# Fitting a nanobody to a histidine triad protein

A proline, its side chain closed into a ring with its own backbone, sits in a loop of the histidine triad nucleotide-binding protein from Bdellovibrionota. That protein was the target, and the binder was a nanobody.

Target sequence: MDCIFCKIVAGQIPSPRLYEDANTIVIRDVSPQSKHHFLVLPKKHVASLADLFANEAEGRGVMGDLFSAANAVAKQEGLLTAGFRSVINTGADGGQTVFHLHLHVLGGQKMKGTFA

Starting nanobody: QVQLAESGGGLVQAGGSLRLSCAASGRTSSLFGMGWFRQAPGKERDFVAGISVEDGGTYYADSVKGRFTITRDNYKNTLYLQMDSLKPEDTAVYYCKGWYVDRARPEIGEVWGQGTLVTVSS

Predicted complex (target, then binder):
């Protein structure tokens, strides 16, 4: 598969894993937009949030997995007290450029108040 | 620009060892990962091993775990692959690969070396 995140999941692109369990990994964004910028991804390839929810039960499970991992890494990195921002971009208008579902976690600094 | 140059390939008998080197030059500070791939005749390039520049974490294909060791010398900007307990199926051209961040866009850039041939005789 010609997906960059699938290659990272398979270990074919070396990226430090801040967290890993049976279904989920967390890595650092190589072009961070804040002091801490993590990407939380399912190991299984699914293109987007919208594609995921073609199956409701699977969708709910995966969202639980992603946000559980995000919070675990935020705790490890000391972001729980000051806070962090969680973002999923969906589709072209949502700013998605890699079509393997991933959750951005941004923190370590004050976030801008604007969303577009 | 990053350039990669491999060396250390050759002919070795099964059970033997070789050490491959990959010297990186140019804008090596943009690299975030390096690794080794191999291509047997008539096959696609397959991942062998990788190392993260940031934390030194290593990654291996299942077929080489326990036999191959990837290391990197940060001061010499040189990547190594120690290959032990070599088997005839390890025969391939071995390529060094680097991953870097493209400043113009948040994309992963890739660079390859020229390759070095490893032949393992039975």
């Amino acid at each position: 598969m010609d997906c960059i995140f699938c290659k990272i999941v398979a270990g074919q692109i070396p990226s430090p894993r801040l967290y890993e369990d049976a279904n989920t990994i967390v890595i650092r964004d190589v072009s961070p937009q804040s002091k801490h910028h993590f990407l939380v991804l399912p190991k299984k390839h699914v293109a987007s949030l919208a594609d995921l929810f073609a199956n409701e039960a699977e969708g709910r499970g995966v969202m639980g997995d992603l946000f559980s991992a995000a919070n675990a890494v935020a705790k490890q990195e000391g972001l729980l007290t000051a806070g962090f921002r969680s973002v999923i971009n969906t589709g072209a208008d949502g700013g998605q450029t890699v079509f393997h579902l991933h959750l951005h976690v941004l923190g370590g600094q004050k976030m801008k108040g604007t969303f577009a | 620009q990053v350039q990669l140059a491999e060396s250390g390939g050759g002919l070795v008998q099964a059970g033997g060892s070789l050490r491959l080197s990959c010297a990186a030059s140019g804008r090596t500070s943009s690299l975030f990962g390096m690794g080794w791939f191999r291509q047997a005749p008539g096959k696609e390039r397959d991942f062998v091993a990788g190392i993260s520049v940031e934390d030194g974490g290593t990654y291996y294909a299942d077929s080489v775990k326990g036999r191959f060791t990837i290391t990197r010398d940060n001061y010499k900007n040189t990547l190594y692959l120690q290959m032990d307990s070599l088997k005839p199926e390890d025969t391939a051209v071995y390529y060094c690969k680097g991953w870097y961040v493209d400043r113009a866009r948040p994309e992963i850039g890739e660079v390859w070396g020229q390759g070095t041939l490893v032949t393992v005789s039975s």

Every structure and binding outcome here came from computation rather than experiment. Residues are numbered sequentially along each chain, without an antibody scheme. Each variant edited the nanobody and was compared with the baseline, the best design up to that point. The first baseline, the starting nanobody, could not be placed reliably on the target.

## 1. W99->I + R105->K

Carrying W99->I + R105->K, the modelled complex appeared less stable than the baseline. These CDR3 edits replaced a large aromatic with a branched aliphatic and exchanged one positive group for another. Neither design had a dependable pose, so contacts could not explain the decline.

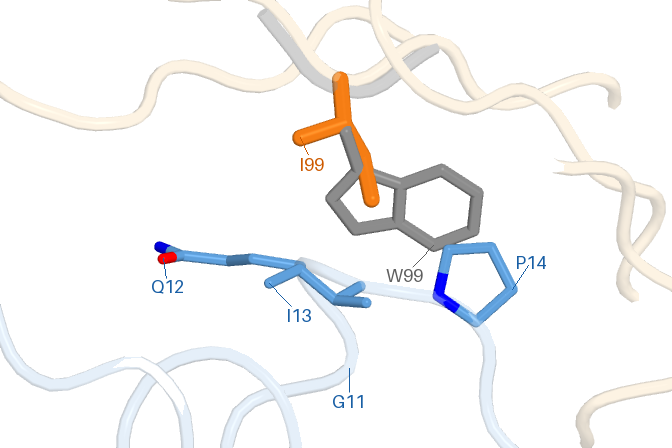
W99->I near target G11, Q12, I13 and P14, with the old binder laid onto the new pose, the old side chain gray, the new one orange and target residues blue. Only one of the repeated predictions is pictured each time, with dashes for its possible hydrogen bonds; the description keeps to bonds found in a majority of the models.

## 2. W99->I

W99->I alone was predicted to compromise binding. Isoleucine was thus unfavorable even with R105 intact, although the still uncertain pose offered no structural reason. The starting design remained the baseline.

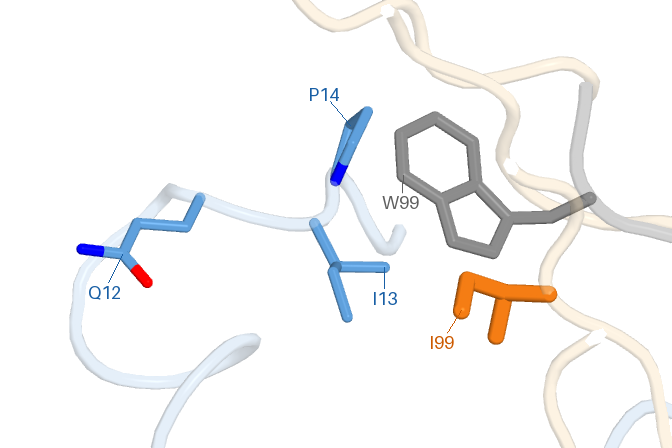
W99->I beside target Q12, I13 and P14.

## 3. W99->F

W99->F produced much tighter predicted binding than the baseline. The nanobody now had a well-defined pose, with F99 resting against target I13 and P14. Phenylalanine's flat, nonpolar face suits those side chains, and it may have fitted where tryptophan was too bulky and isoleucine the wrong shape. This variant became the baseline.

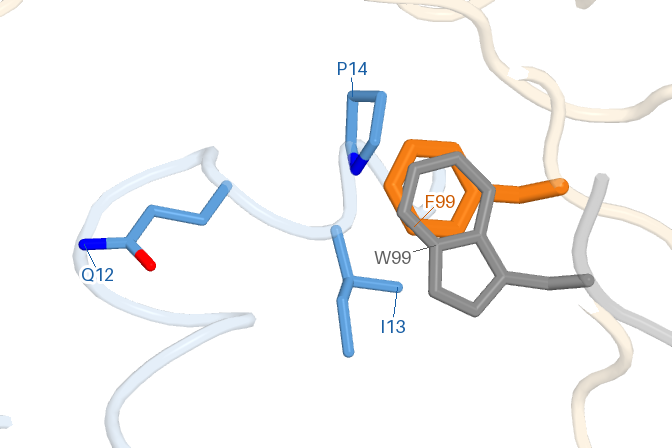
W99->F beside target Q12, I13 and P14.

## 4. Y59->F

The binder carrying Y59->F showed a loss of predicted affinity. In CDR2, Y59 had lain against target G11, P14 and R17 and hydrogen-bonded to R17. Phenylalanine kept the packing but lacked the hydroxyl, so the missing bond plausibly mattered in this setting. Y59 stayed.

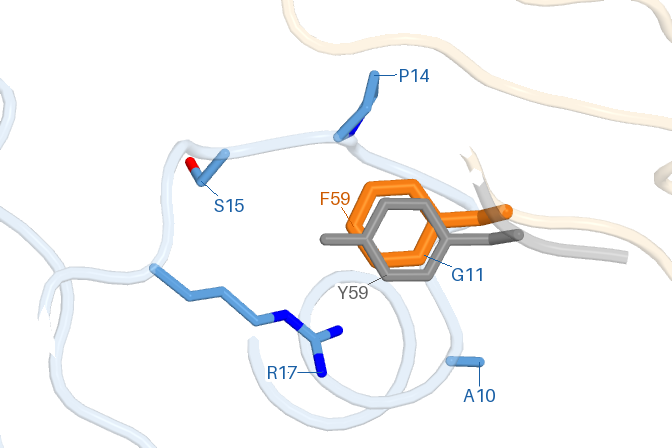
Y59->F with target A10, G11, P14, S15 and R17.

## 5. F32->A

With F32->A, the computed complex appeared far less stable. This CDR1 ring had covered target I13, P14 and S15. Alanine's methyl group probably left too much of that surface bare, and the nanobody could no longer be positioned with confidence. The edit was dropped.

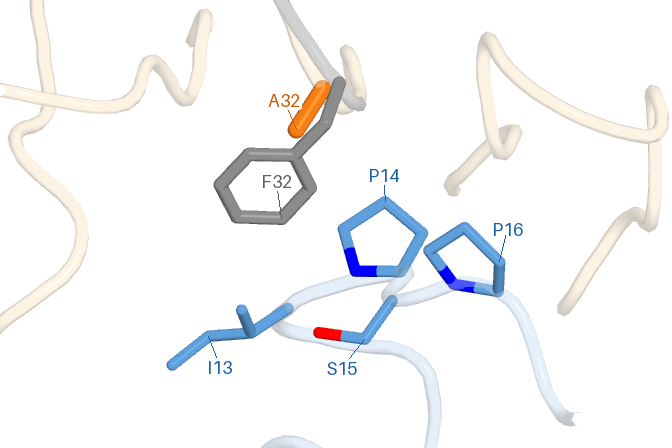
F32->A laid onto the earlier design's pose, with target I13, P14, S15 and P16.

## 6. I51->L + Y59->M

I51->L + Y59->M was predicted to compromise binding severely. In CDR2, I51 had only grazed target P14, whereas Y59 had supplied broad packing and a hydrogen bond. The variant had no reliable pose. Losing the ring was a plausible cause, but leucine could also have disturbed the nanobody's own packing. Neither edit was kept.

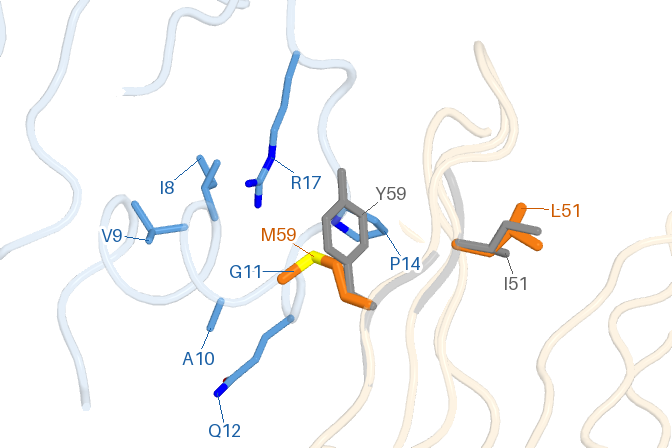
I51->L + Y59->M laid onto the earlier design's pose, near target residues including G11, P14 and R17.

## 7. M34->F + E107->R

M34->F + E107->R produced tighter modelled binding. Before and after, position 34 in CDR1 merely brushed target P14, and position 107 in CDR3 merely brushed target V30. These contacts did not explain the gain, which could have come from the added ring, the charge reversal or both. Both edits entered the baseline.

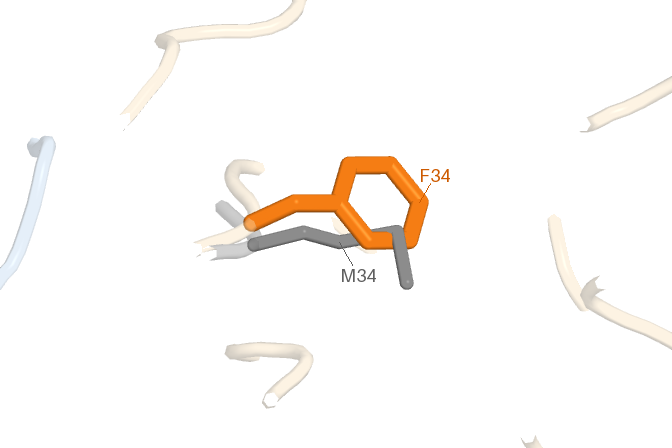
M34->F, with no target residue close enough to be drawn.

## 8. G57->R + P106->R

The binder carrying G57->R + P106->R showed a gain in predicted affinity. G57 in CDR2 had made no lasting contact, but arginine lay along target R17 and formed a salt bridge with target E20. In CDR3, R106 met target S31, as proline had. The new charge pair offered an attractive explanation, though neither edit was tried alone. Both were carried forward.

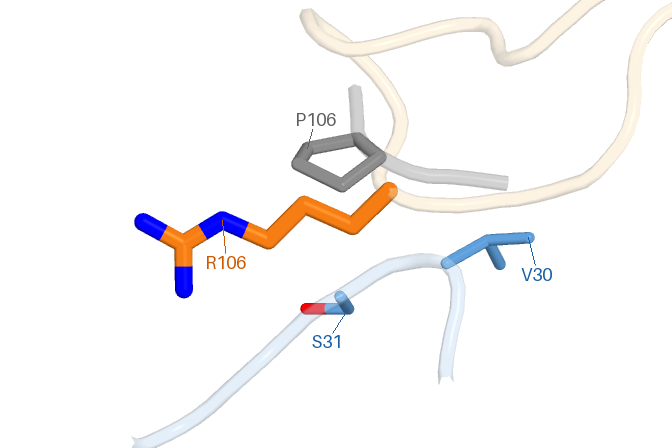
P106->R beside target V30 and S31.

## 9. R106->K

Carrying R106->K, the modelled complex appeared about as stable as the baseline. Lysine leaned on target S31 just as arginine had. Both are long and positively charged, and the tie suggested that arginine's particular head group was unnecessary here. The baseline kept R106.

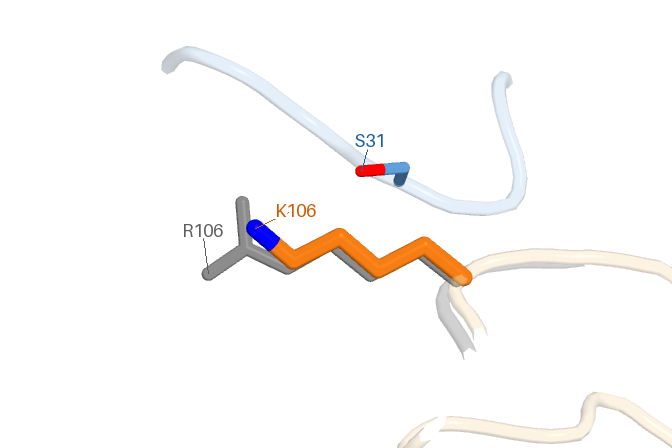
R106->K beside target S31.

## 10. D55->L + F99->M

D55->L + F99->M was predicted to weaken binding sharply. D55 in CDR2 had hydrogen-bonded to the backbone of target R17, which leucine's side chain cannot do. Flexible methionine replaced the rigid ring that had met target I13 and P14. The pose became uncertain, and either edit could have been responsible. Both were discarded.

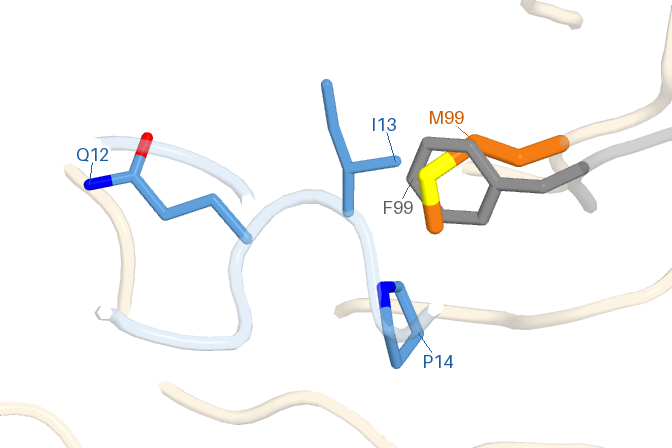
F99->M beside target Q12, I13 and P14.

## 11. F32->M + F99->P

F32->M + F99->P produced far looser predicted binding. In the baseline, F32 spanned target I13 through P16, while F99 also pressed on I13 and P14. With both rings replaced, no trustworthy pose remained. Lost aromatic packing was a likely cause, although proline might also have distorted CDR3. The baseline was unchanged.

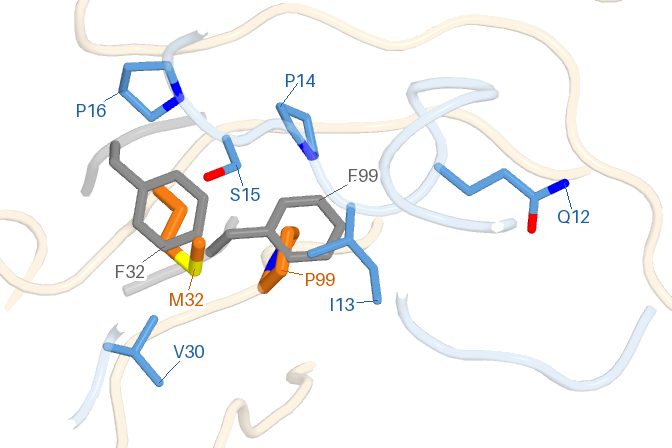
F32->M + F99->P with target Q12, I13, P14, S15, P16 and V30.

## 12. Y59->V

The binder carrying Y59->V showed a large loss of computed affinity. Tyrosine had reached target A10, G11, P14 and R17, with a hydrogen bond to R17, but valine reached only G11. Binder F32 also lost target P16, and binder D55 lost its bond to the R17 backbone. The short side chain apparently loosened the surrounding interface too, and it was not adopted.

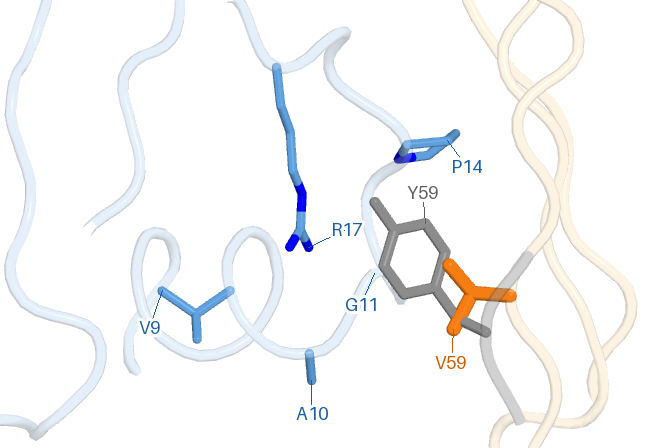
Y59->V with target V9, A10, G11, P14 and R17.

## 13. E54->S + D55->N

With E54->S + D55->N, the predicted complex appeared roughly as stable as the baseline. In CDR2, serine only skimmed target P16, where glutamate had packed, and asparagine did not maintain the bond to the target R17 backbone. Binder S52 and R57 also lost their packing on target P14 and R17, respectively. Binder R106 gained a hydrogen bond to target S31, which may have compensated. The baseline stood.

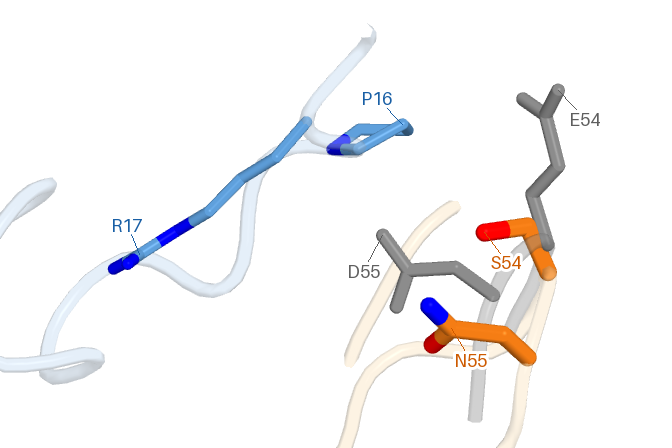
E54->S + D55->N beside target P16 and R17.

## 14. R57->T + R106->V

R57->T + R106->V was predicted to compromise binding heavily. Short, neutral threonine lost both the packing on target R17 and the salt bridge to target E20, while valine still touched target S31. Binder S52 also lost target P14, Y59 lost target A10, and D55 lost its backbone bond. The contacts pointed toward position 57, but the paired edits left that unproven. Both arginines stayed.

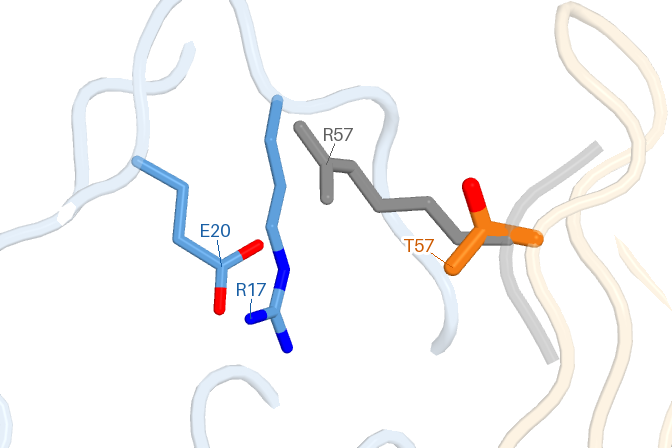
R57->T beside target R17 and E20.

## 15. G50->D

G50->D produced much looser modelled binding. This CDR2 glycine had lightly touched target G11, and with aspartate the pose was no longer reliable. The new side chain probably crowded a close approach or buried a charge without a partner. Glycine was retained.

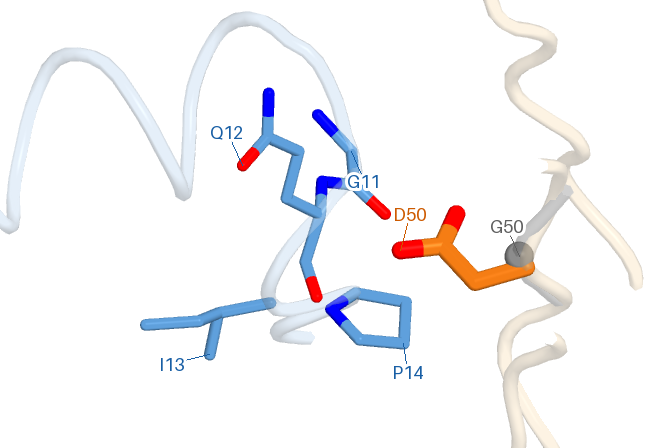
G50->D laid onto the earlier design's pose, with target G11, Q12, I13 and P14.

## 16. Y59->F

The binder carrying Y59->F showed essentially no change in predicted affinity against this later baseline. The ring still met target G11, P14 and R17, though it lost A10 and the hydrogen bond, and binder F32 lost target P16. The same edit had been unfavorable in variant 4, so the hydroxyl's value seemed to depend on context, perhaps because binder R57 now also engaged this region. Y59 stayed.

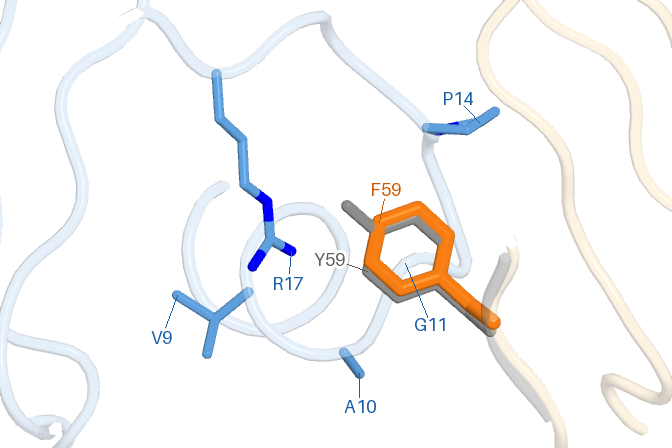
Y59->F with target V9, A10, G11, P14 and R17.

## What the target wants

Variant 8 was the best design overall, carrying M34->F + G57->R + W99->F + P106->R + E107->R. It had a confidently modelled interface and far better predicted binding than the start.

Final nanobody: QVQLAESGGGLVQAGGSLRLSCAASGRTSSLFGFGWFRQAPGKERDFVAGISVEDGRTYYADSVKGRFTITRDNYKNTLYLQMDSLKPEDTAVYYCKGFYVDRARRRIGEVWGQGTLVTVSS

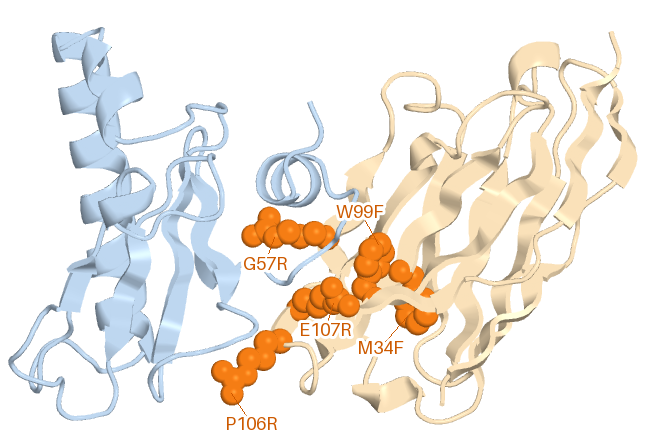
The whole final complex, with the target pale blue, the binder pale orange and side chains that differ from the start as orange spheres.

The predictions favored aromatic rings around target P14 and its loop: phenylalanine at binder positions 32 and 99, and tyrosine at 59, where phenylalanine sufficed only in the later design. They also favored a long, positive side chain at binder 57, reaching target E20, although that edit was never isolated. Binder F34 and R107 were favored as a pair, for unclear reasons.

Binder 106 accepted arginine or lysine against target S31, and binder 54 and 55 tolerated serine and asparagine together. Binder F47 in the framework met target G11 and Q12, S52 met P14, V101 met V30, and I108 met I13 and V30, but none of these positions was varied.

The predictions argued against small side chains at binder 32 or 59, tryptophan or isoleucine at 99, and aspartate at 50, where glycine appeared to leave the target loop the room it needed.